Side-chain requirements for a nanobody against a BON domain

The site posed a problem of mixed chemistry. A helix bearing charged, amide and aliphatic side chains lay beside a strand and loop that combined hydrophobic groups with an acid and exposed backbone. A binder had to cover the nonpolar surface while finding partners for the polar groups it would shield from water.

The target was a BON domain-containing protein from Alcaligenaceae: MIRNKLSRAVVMGAAVLALGACAGDPTPRDTAQYTEDASINTNVQAAVVGVPGVHANNIQVTTYEGVVTLRGTVDNKLAAQNAIQAARQVAGVKKVNFDLQLAQR

The starting binder was a nanobody (VHH): QVKLQESGGGLVQPGESLTLSCAVSVRTFDDLSMGWYRQAPGKQREMVASIGDDGGTNYLDSVKGRFTVSRDNTKNTVKLQMNSLKPEDTAIYYCNALDERNGRLSEYWGQGTQVTVSS

Structure prediction before any mutation:
């Protein structure tokens, strides 16, 4: 039984930027919250780009105090639905907002 | 606006079946991507089933083979057939619509209907 197949795949990318998550963000968040949000953001990105109809170059993920926002373009409404769901299932996510458009009419 | 109203929830015994229905008040129902979410106490809301405007469906792994989503574009309704119900299926079930307007997506929710599977 395979659950959350993407949780293990992201380890290589994090090594370069893990300490950079503490870099100065002028927001009111403290460093621990900023670091936690960066971890959530990485996991959401991995989950969302694994969805058919979602392309990494066309979607941006931001996370603030556990609230995730998905912005950009997806291929169709089903891809949008599945991307939003994938984000909602990531540990630490409290709410998912989106500002998504369809790539074709 | 898009208005969603669920019906069909209730109390059932394990192994029984239940059909949820969602009535959608909108002129452009055919263009909507529809879904069913559920939320158990203390848990995050999760998508159970989805059905796109093209008829394509998707299911949560734990309900595959037991639940079936369908849509009737002439009656502007979406249904969730729930068979072989288990106590872990107990939740508030929400109808969800994803609409595209002016190139942007908007999400709409119903008020929810309670499904309780007694132990």
């Amino acid at each position: 039984m395979i659950r959350n197949k993407l949780s293990r795949a992201v380890v290589m990318g994090a090594a370069v930027l893990a300490l950079g998550a503490c870099a100065g963000d002028p927001t009111p968040r403290d460093t621990a919250q900023y670091t936690e949000d960066a971890s959530i953001n990485t996991n959401v990105q991995a989950a969302v780009v694994g969805v058919p109809g979602v392309h990494a170059n066309n979607i941006q993920v931001t996370t603030y105090e556990g609230v995730v926002t998905l912005r950009g373009t997806v291929d169709n409404k089903l891809a949008a639905q599945n991307a939003i769901q994938a984000a909602r299932q990531v540990a630490g996510v409290k709410k998912v907002n989106f500002d998504l458009q369809l790539a074709q009419r | 606006q898009v208005k969603l109203q669920e019906s069909g929830g209730g109390l059932v015994q394990p192994g029984e079946s239940l059909t949820l229905s969602c009535a959608v008040s909108v002129r452009t129902f055919d263009d909507l991507s529809m879904g069913w979410y559920r939320q158990a106490p203390g848990k995050q809301r999760e998508m159970v089933a989805s059905i796109g405007d093209d008829g394509g469906t998707n299911y949560l792994d734990s309900v595959k083979g037991r639940f079936t989503v369908s849509r009737d574009n002439t009656k502007n309704t979406v249904k969730l057939q729930m068979n072989s119900l288990k106590p872990e299926d107990t939740a508030i079930y929400y109808c969800n619509a994803l609409d595209e307007r002016n190139g942007r997506l908007s999400e709409y929710w119903g008020q929810g209907t309670q499904v309780t599977v007694s132990s």

Residues are numbered sequentially along each chain, without an antibody numbering scheme. All structures and effects on binding were computed estimates, and none was measured.

In the starting model, the binder's CDR1, CDR2 and framework met the target helix around K77, Q81, N82, Q85 and R88. CDR3 reached from that helix to the target stretch from F98 to L102. Each design was made from the running best and compared with it.

Design 1. The first mutations were S33D in CDR1 and G103N in CDR3, and predicted binding worsened. The aspartate added a salt bridge to target K77, which serine had only rested against, and N103 formed a backbone hydrogen bond with target L102. However, the binder lost hydrogen bonds to target Q81, N82 and R88, which may have outweighed those gains. The starting sequence remained the running best.

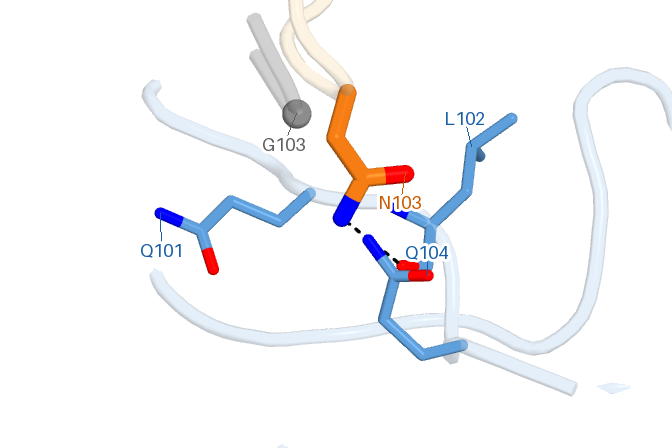
G103N is shown near target Q101, L102 and Q104, with the old side chain gray, the new one orange and target residues blue. Only one of the repeated predictions is pictured each time, with dashes for its possible hydrogen bonds; only those that persist from model to model count as bonds in the text.

Design 2. D53E in CDR2, together with L98I in CDR3, seemed in the model to help binding. The longer acid lay against target K77 instead of forming a salt bridge with it. Isoleucine kept leucine's contacts with target K77 and Q81 but gave up A80, I84 and F98. Elsewhere, binder N96 gained a hydrogen bond to target Q81, while binder M34 and N58 lost theirs. These contacts did not clearly explain the gain, and neither mutation could be credited alone. Both were carried forward.

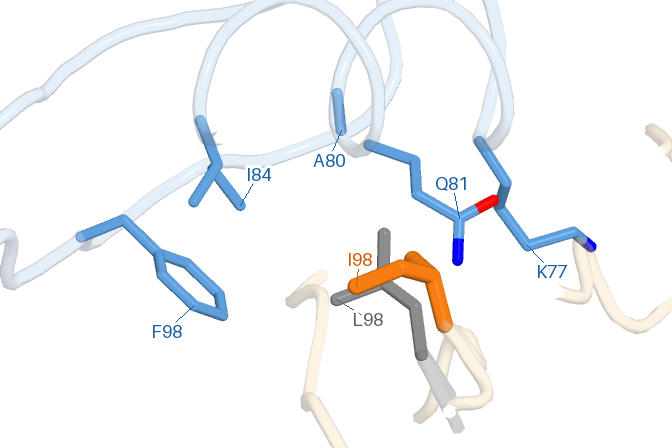
L98I is shown with target K77, A80, Q81, I84 and F98.

Design 3. With D99E and E100L in CDR3, the binder's predicted hold on the target loosened greatly. Binder residue 99 lost its marginal contact with target K77, while the new leucine touched both K77 and L102. Further along the loop, binder R104 lost its salt bridge to target D99, and framework Y37 lost its hydrogen bond to target R88. The added hydrophobic contact apparently did not compensate, and the pair was discarded.

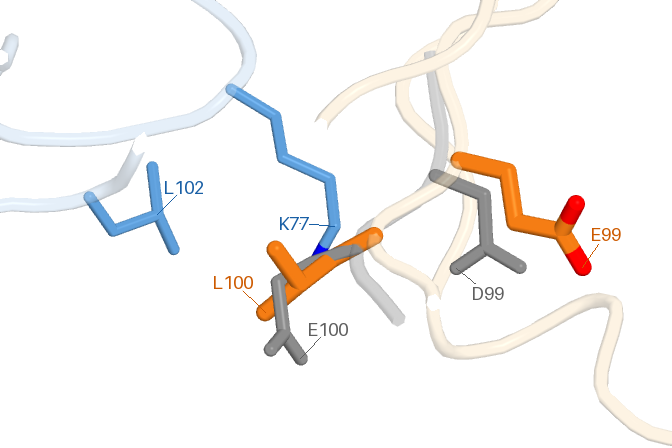
E100L and D99E are shown with target K77 and L102.

Design 4. The computed effect of I98V in CDR3 was to weaken binding. Valine still touched target K77 and Q81, but the binder's hydrogen bonds from Y37 to target R88 and from S50 to target N82 disappeared. Removing one carbon may have let the binder settle differently against the helix. Isoleucine was retained.

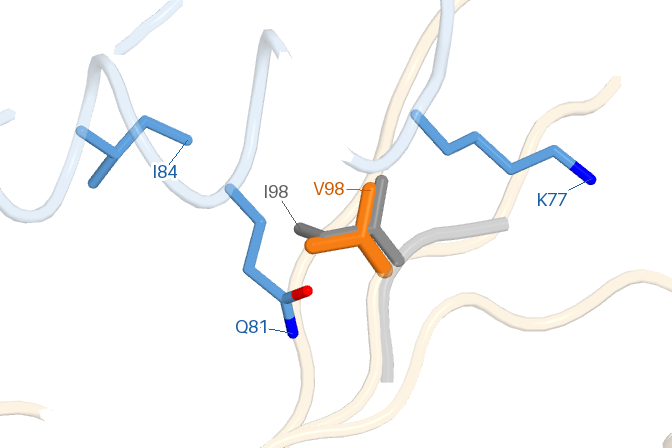
I98V is shown with target K77, Q81 and I84.

Design 5. For the CDR3 double mutant L105M and E107V, predicted binding was sharply diminished, and the model could not place the binder reliably. Binder L105 had lain against target L100, Q101 and L102 and paired its backbone with L100. Binder E107 had formed a salt bridge with target R88, which valine could not make. Either change might have unseated the loop, and neither was kept.

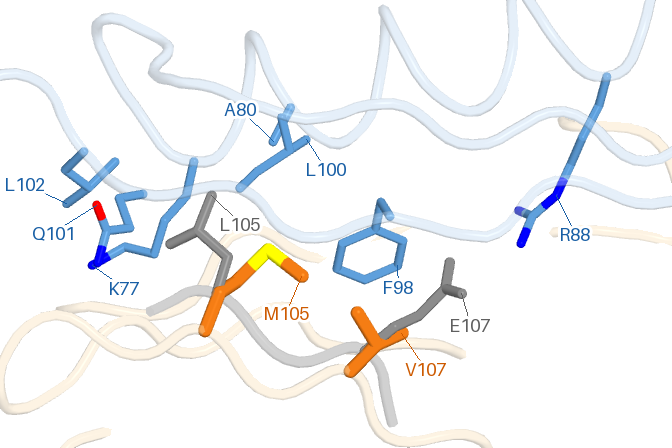
L105M and E107V, laid onto the earlier design's pose, are shown with target K77, A80, R88, F98, L100, Q101 and L102.

Design 6. The next mutation was R104H in CDR3, and predicted binding held about level. Histidine replaced arginine's salt bridge to target D99 with a hydrogen bond and stayed against target Q101. A polar partner for that acid thus appeared sufficient, even without a full charge. The running best kept arginine.

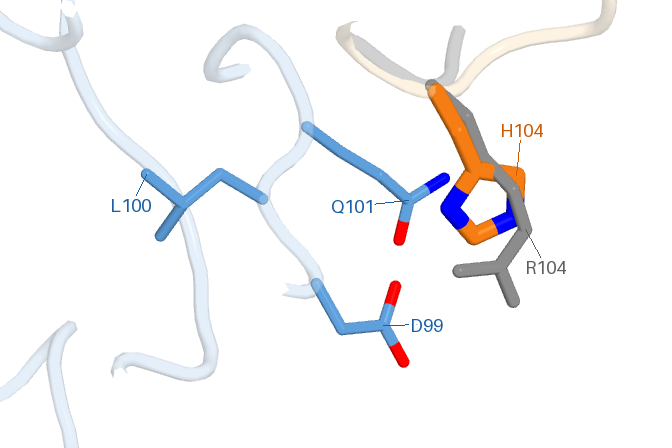
R104H is shown with target D99, L100 and Q101.

Design 7. S50H in CDR2 appeared to help predicted binding. Serine had offered only a hydrogen bond to target N82. Histidine preserved it and laid its ring against target L78, Q81 and N82, while binder E53 gained hydrogen bonds to the backbone of target K77 and L78. Several framework hydrogen bonds were lost, but covering more of the helix without giving up the bond to N82 probably mattered more. This design became the running best.

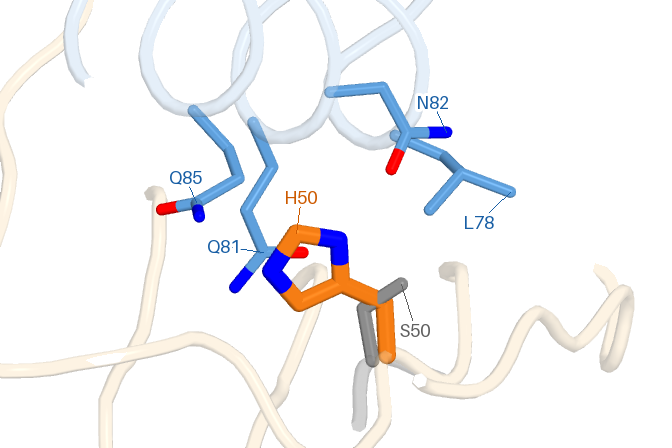
S50H is shown with target L78, Q81, N82 and Q85.

Design 8. With S33V in CDR1, the modelled grip loosened markedly. The serine had by now acquired a hydrogen bond to target Q81. Valine touched both K77 and Q81 but had no hydroxyl to offer, and binder H50 lost its packing against target L78 and N82. A branched, nonpolar group seemed poorly suited to this polar spot, so serine stayed.

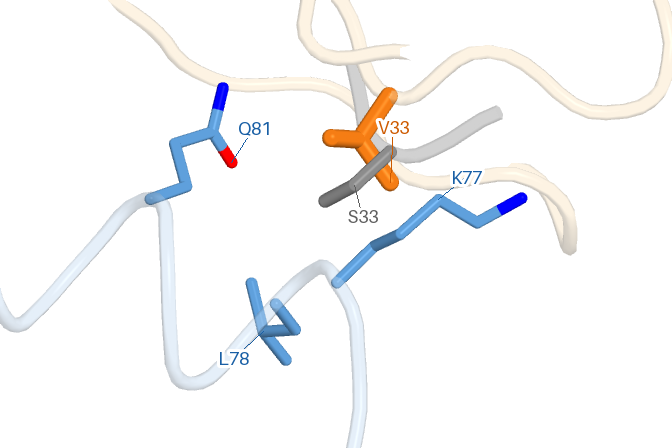
S33V is shown with target K77, L78 and Q81.

Design 9. E107Q in CDR3 was predicted to weaken binding severely, leaving no dependable model of the complex. The glutamate had paired with target R88 and rested against target F98. Because glutamine has nearly the same shape but no charge, this single mutation pointed to the salt bridge as an anchor. It also suggested that E107V could have sufficed for the result in design 5. Glutamate was retained.

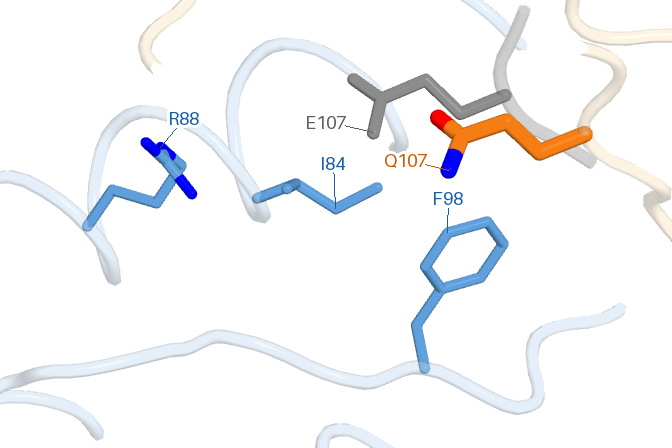
E107Q is shown with target I84, R88 and F98.

Design 10. In the CDR3 mutant R104K, predicted binding was essentially preserved. Lysine kept the salt bridge to target D99 and lost the contact with target Q101. As in design 6, arginine's guanidinium group seemed dispensable, although the running best was left unchanged.

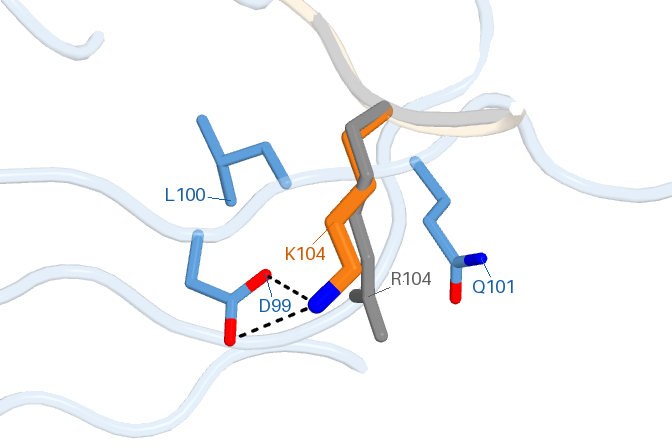
R104K is shown with target D99, L100 and Q101.

Design 11. I98V and L105V were combined in CDR3, and predicted binding worsened. Both valines kept their predecessors' contacts, and V105 also touched target A80. Binder E53, however, exchanged its backbone hydrogen bonds to target K77 and L78 for a salt bridge with K77. Since I98V had already been unfavorable alone, the pair said little about V105. Neither was kept.

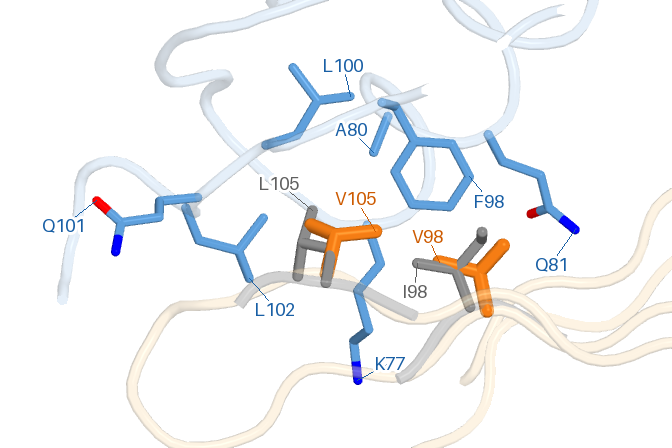
L105V and I98V are shown with target K77, A80, Q81, F98, L100, Q101 and L102.

Design 12. E53W in CDR2, with L105W in CDR3, seemed to hurt predicted binding badly, and the binder's position became uncertain. Binder E53 had bonded to the target backbone at K77 and L78, while L105 had fitted against target L100 and L102. An indole ring may have been too bulky at either place. Both mutations were dropped.

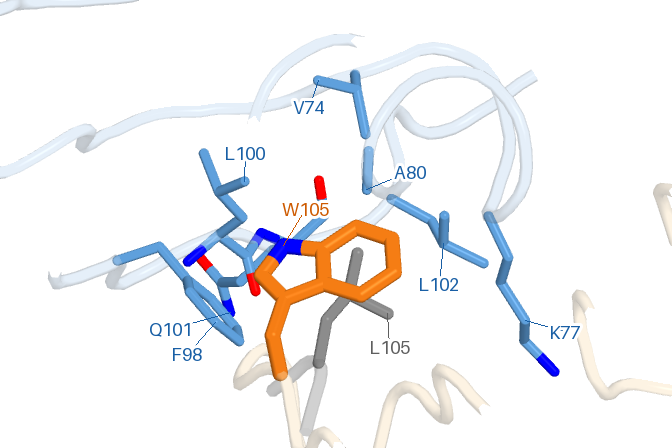
L105W, laid onto the earlier design's pose, is shown with target V74, K77, A80, F98, L100, Q101 and L102.

Design 13. With D99G and S106V in CDR3, the predicted hold tightened. Glycine gave up the salt bridge that binder D99 had by then formed with target K77, and V106, like the serine before it, only grazed target F98. The new contact was elsewhere, between binder L105 and target K77. Glycine's flexibility or valine's preference for extended backbone may have helped the loop settle, but their effects were not separated. Both entered the running best.

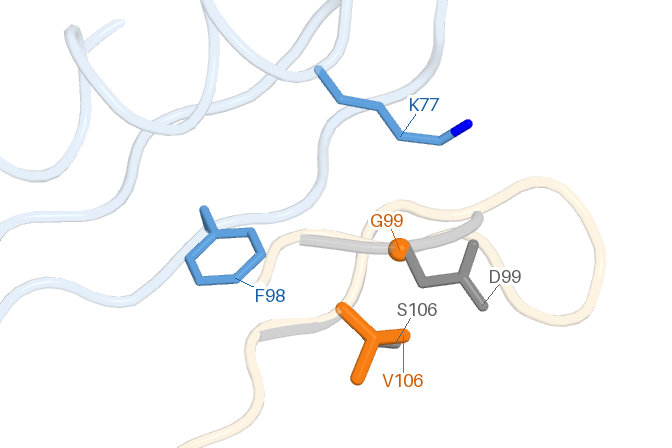
D99G and S106V are shown with target K77 and F98.

Design 14. The model suggested that D31Q in CDR1, with H50T in CDR2, weakened binding. Binder residue 31 kept its hydrogen bond to target K77, made through its backbone. Threonine touched only target Q81, surrendering histidine's contact with L78 and its bond to N82. That made H50T the likelier cause, though it was not tested alone. The pair was set aside.

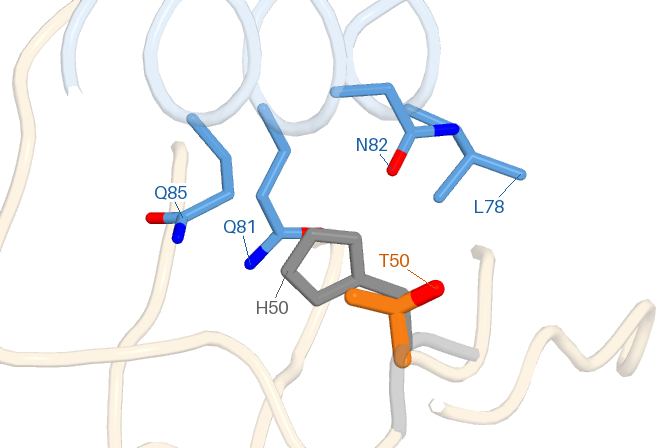
H50T is shown with target L78, Q81, N82 and Q85.

Design 15. In the CDR2 mutant H50Y, predicted binding was greatly diminished. Tyrosine still covered target L78 and Q81 but no longer engaged N82, and binder S33 lost its hydrogen bond to target Q81. An aromatic ring alone was evidently not enough. Histidine, which stayed, probably suited the site by combining a compact ring with a well-placed polar nitrogen.

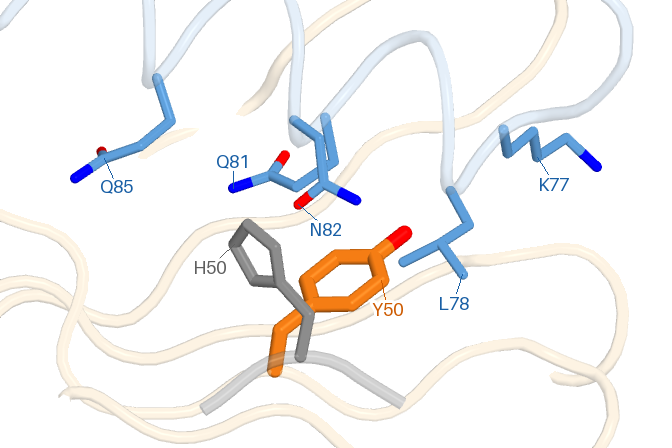
H50Y is shown with target K77, L78, Q81, N82 and Q85.

Design 16. The mutations E53Q in CDR2 and N96D in CDR3 came next, and predicted binding worsened. Binder D96 kept the hydrogen bond to target Q81. Binder Q53 lost the bonds to the target backbone and only brushed K77, while binder H50 withdrew from target L78. CDR2 may have been less well seated, but the new charge at position 96 could also have contributed. Neither mutation was kept.

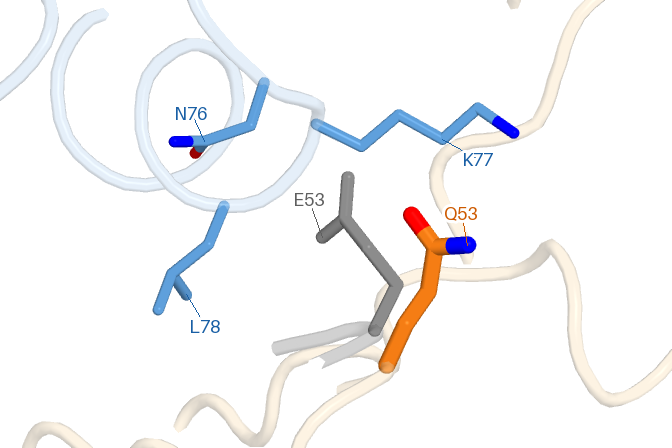
E53Q is shown with target N76, K77 and L78.

Design 17. E53Y in CDR2 seemed about neutral for predicted binding. Tyrosine made no lasting contact with the target, but binder D30 gained a salt bridge to target K77 and binder H50 shifted toward target Q85. Such rearrangements may have compensated. Glutamate stayed, although this result cautioned against regarding its hydrogen bonds as essential.

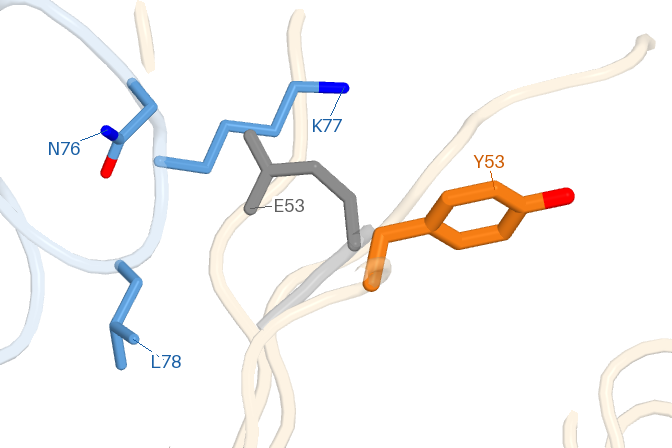
E53Y is shown with target N76, K77 and L78.

Design 18. With D31E in CDR1, the predicted hold was practically unchanged. The hydrogen bond to target K77 came from the binder's backbone and survived, which probably explained the indifference to side-chain length. The running best kept aspartate.

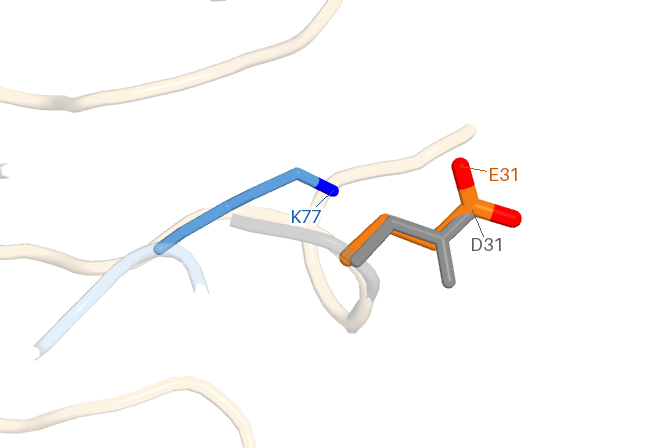
D31E is shown with target K77.

Design 19. G99E and R104Q in CDR3 were together expected to weaken binding. Binder E99, like glycine, hardly reached target K77. Binder Q104 formed hydrogen bonds to target D99 and Q101 but no salt bridge, and binder E53 lost its bond to the backbone of target K77. Histidine had earlier been tolerated at position 104, so the loss of charge was not a sure explanation, and losing glycine might also have mattered. The pair was discarded.

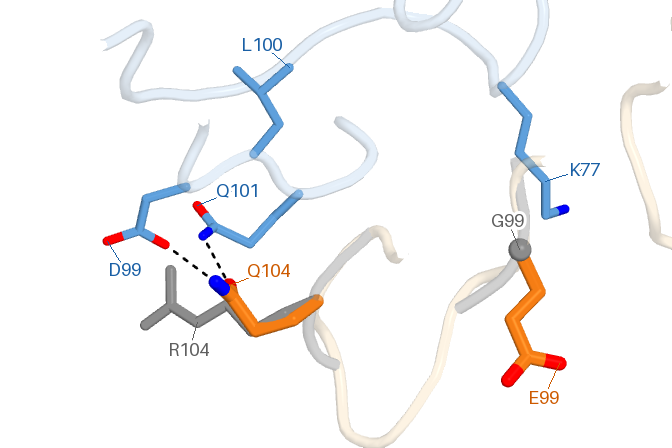
R104Q and G99E are shown with target K77, D99, L100 and Q101.

The best design overall was design 13, carrying S50H, D53E, L98I, D99G and S106V. Its interface was modelled with confidence, and its predicted binding was far better than that of the starting nanobody.

Its sequence was: QVKLQESGGGLVQPGESLTLSCAVSVRTFDDLSMGWYRQAPGKQREMVAHIGEDGGTNYLDSVKGRFTVSRDNTKNTVKLQMNSLKPEDTAIYYCNAIGERNGRLVEYWGQGTQVTVSS

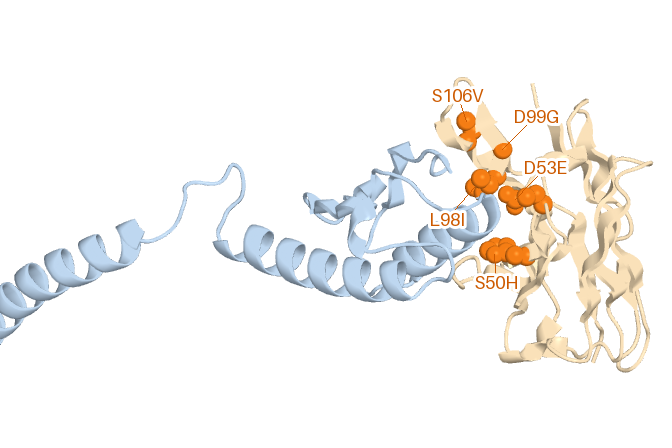
The final complex is shown with the target pale blue, the binder pale orange and side chains that differ from the start as orange spheres.

The predictions favored a binder that held both the helix and the neighboring strand. On the helix, they favored histidine at binder position 50, covering target L78 and Q81 while bonding to N82, a small hydroxyl side chain at 33 beside target Q81, and isoleucine over valine at 98. On the strand side, they favored an acid at binder position 107 for target R88, and retained leucine at 105 against target L100 and L102. Binder position 104 accepted arginine, lysine or histidine opposite target D99, positions 31 and 53 allowed some variation, and G99 and V106 were favored as a pair.

The clearest changes to avoid, according to the predictions, were neutralizing binder E107, placing valine at 33 and placing tyrosine at 50. Paired tryptophans at 53 and 105, and D99E with E100L, also fared very poorly. Extra salt bridges to target K77 appeared in several designs with weaker predicted binding, so adding one was no assurance of a better fit.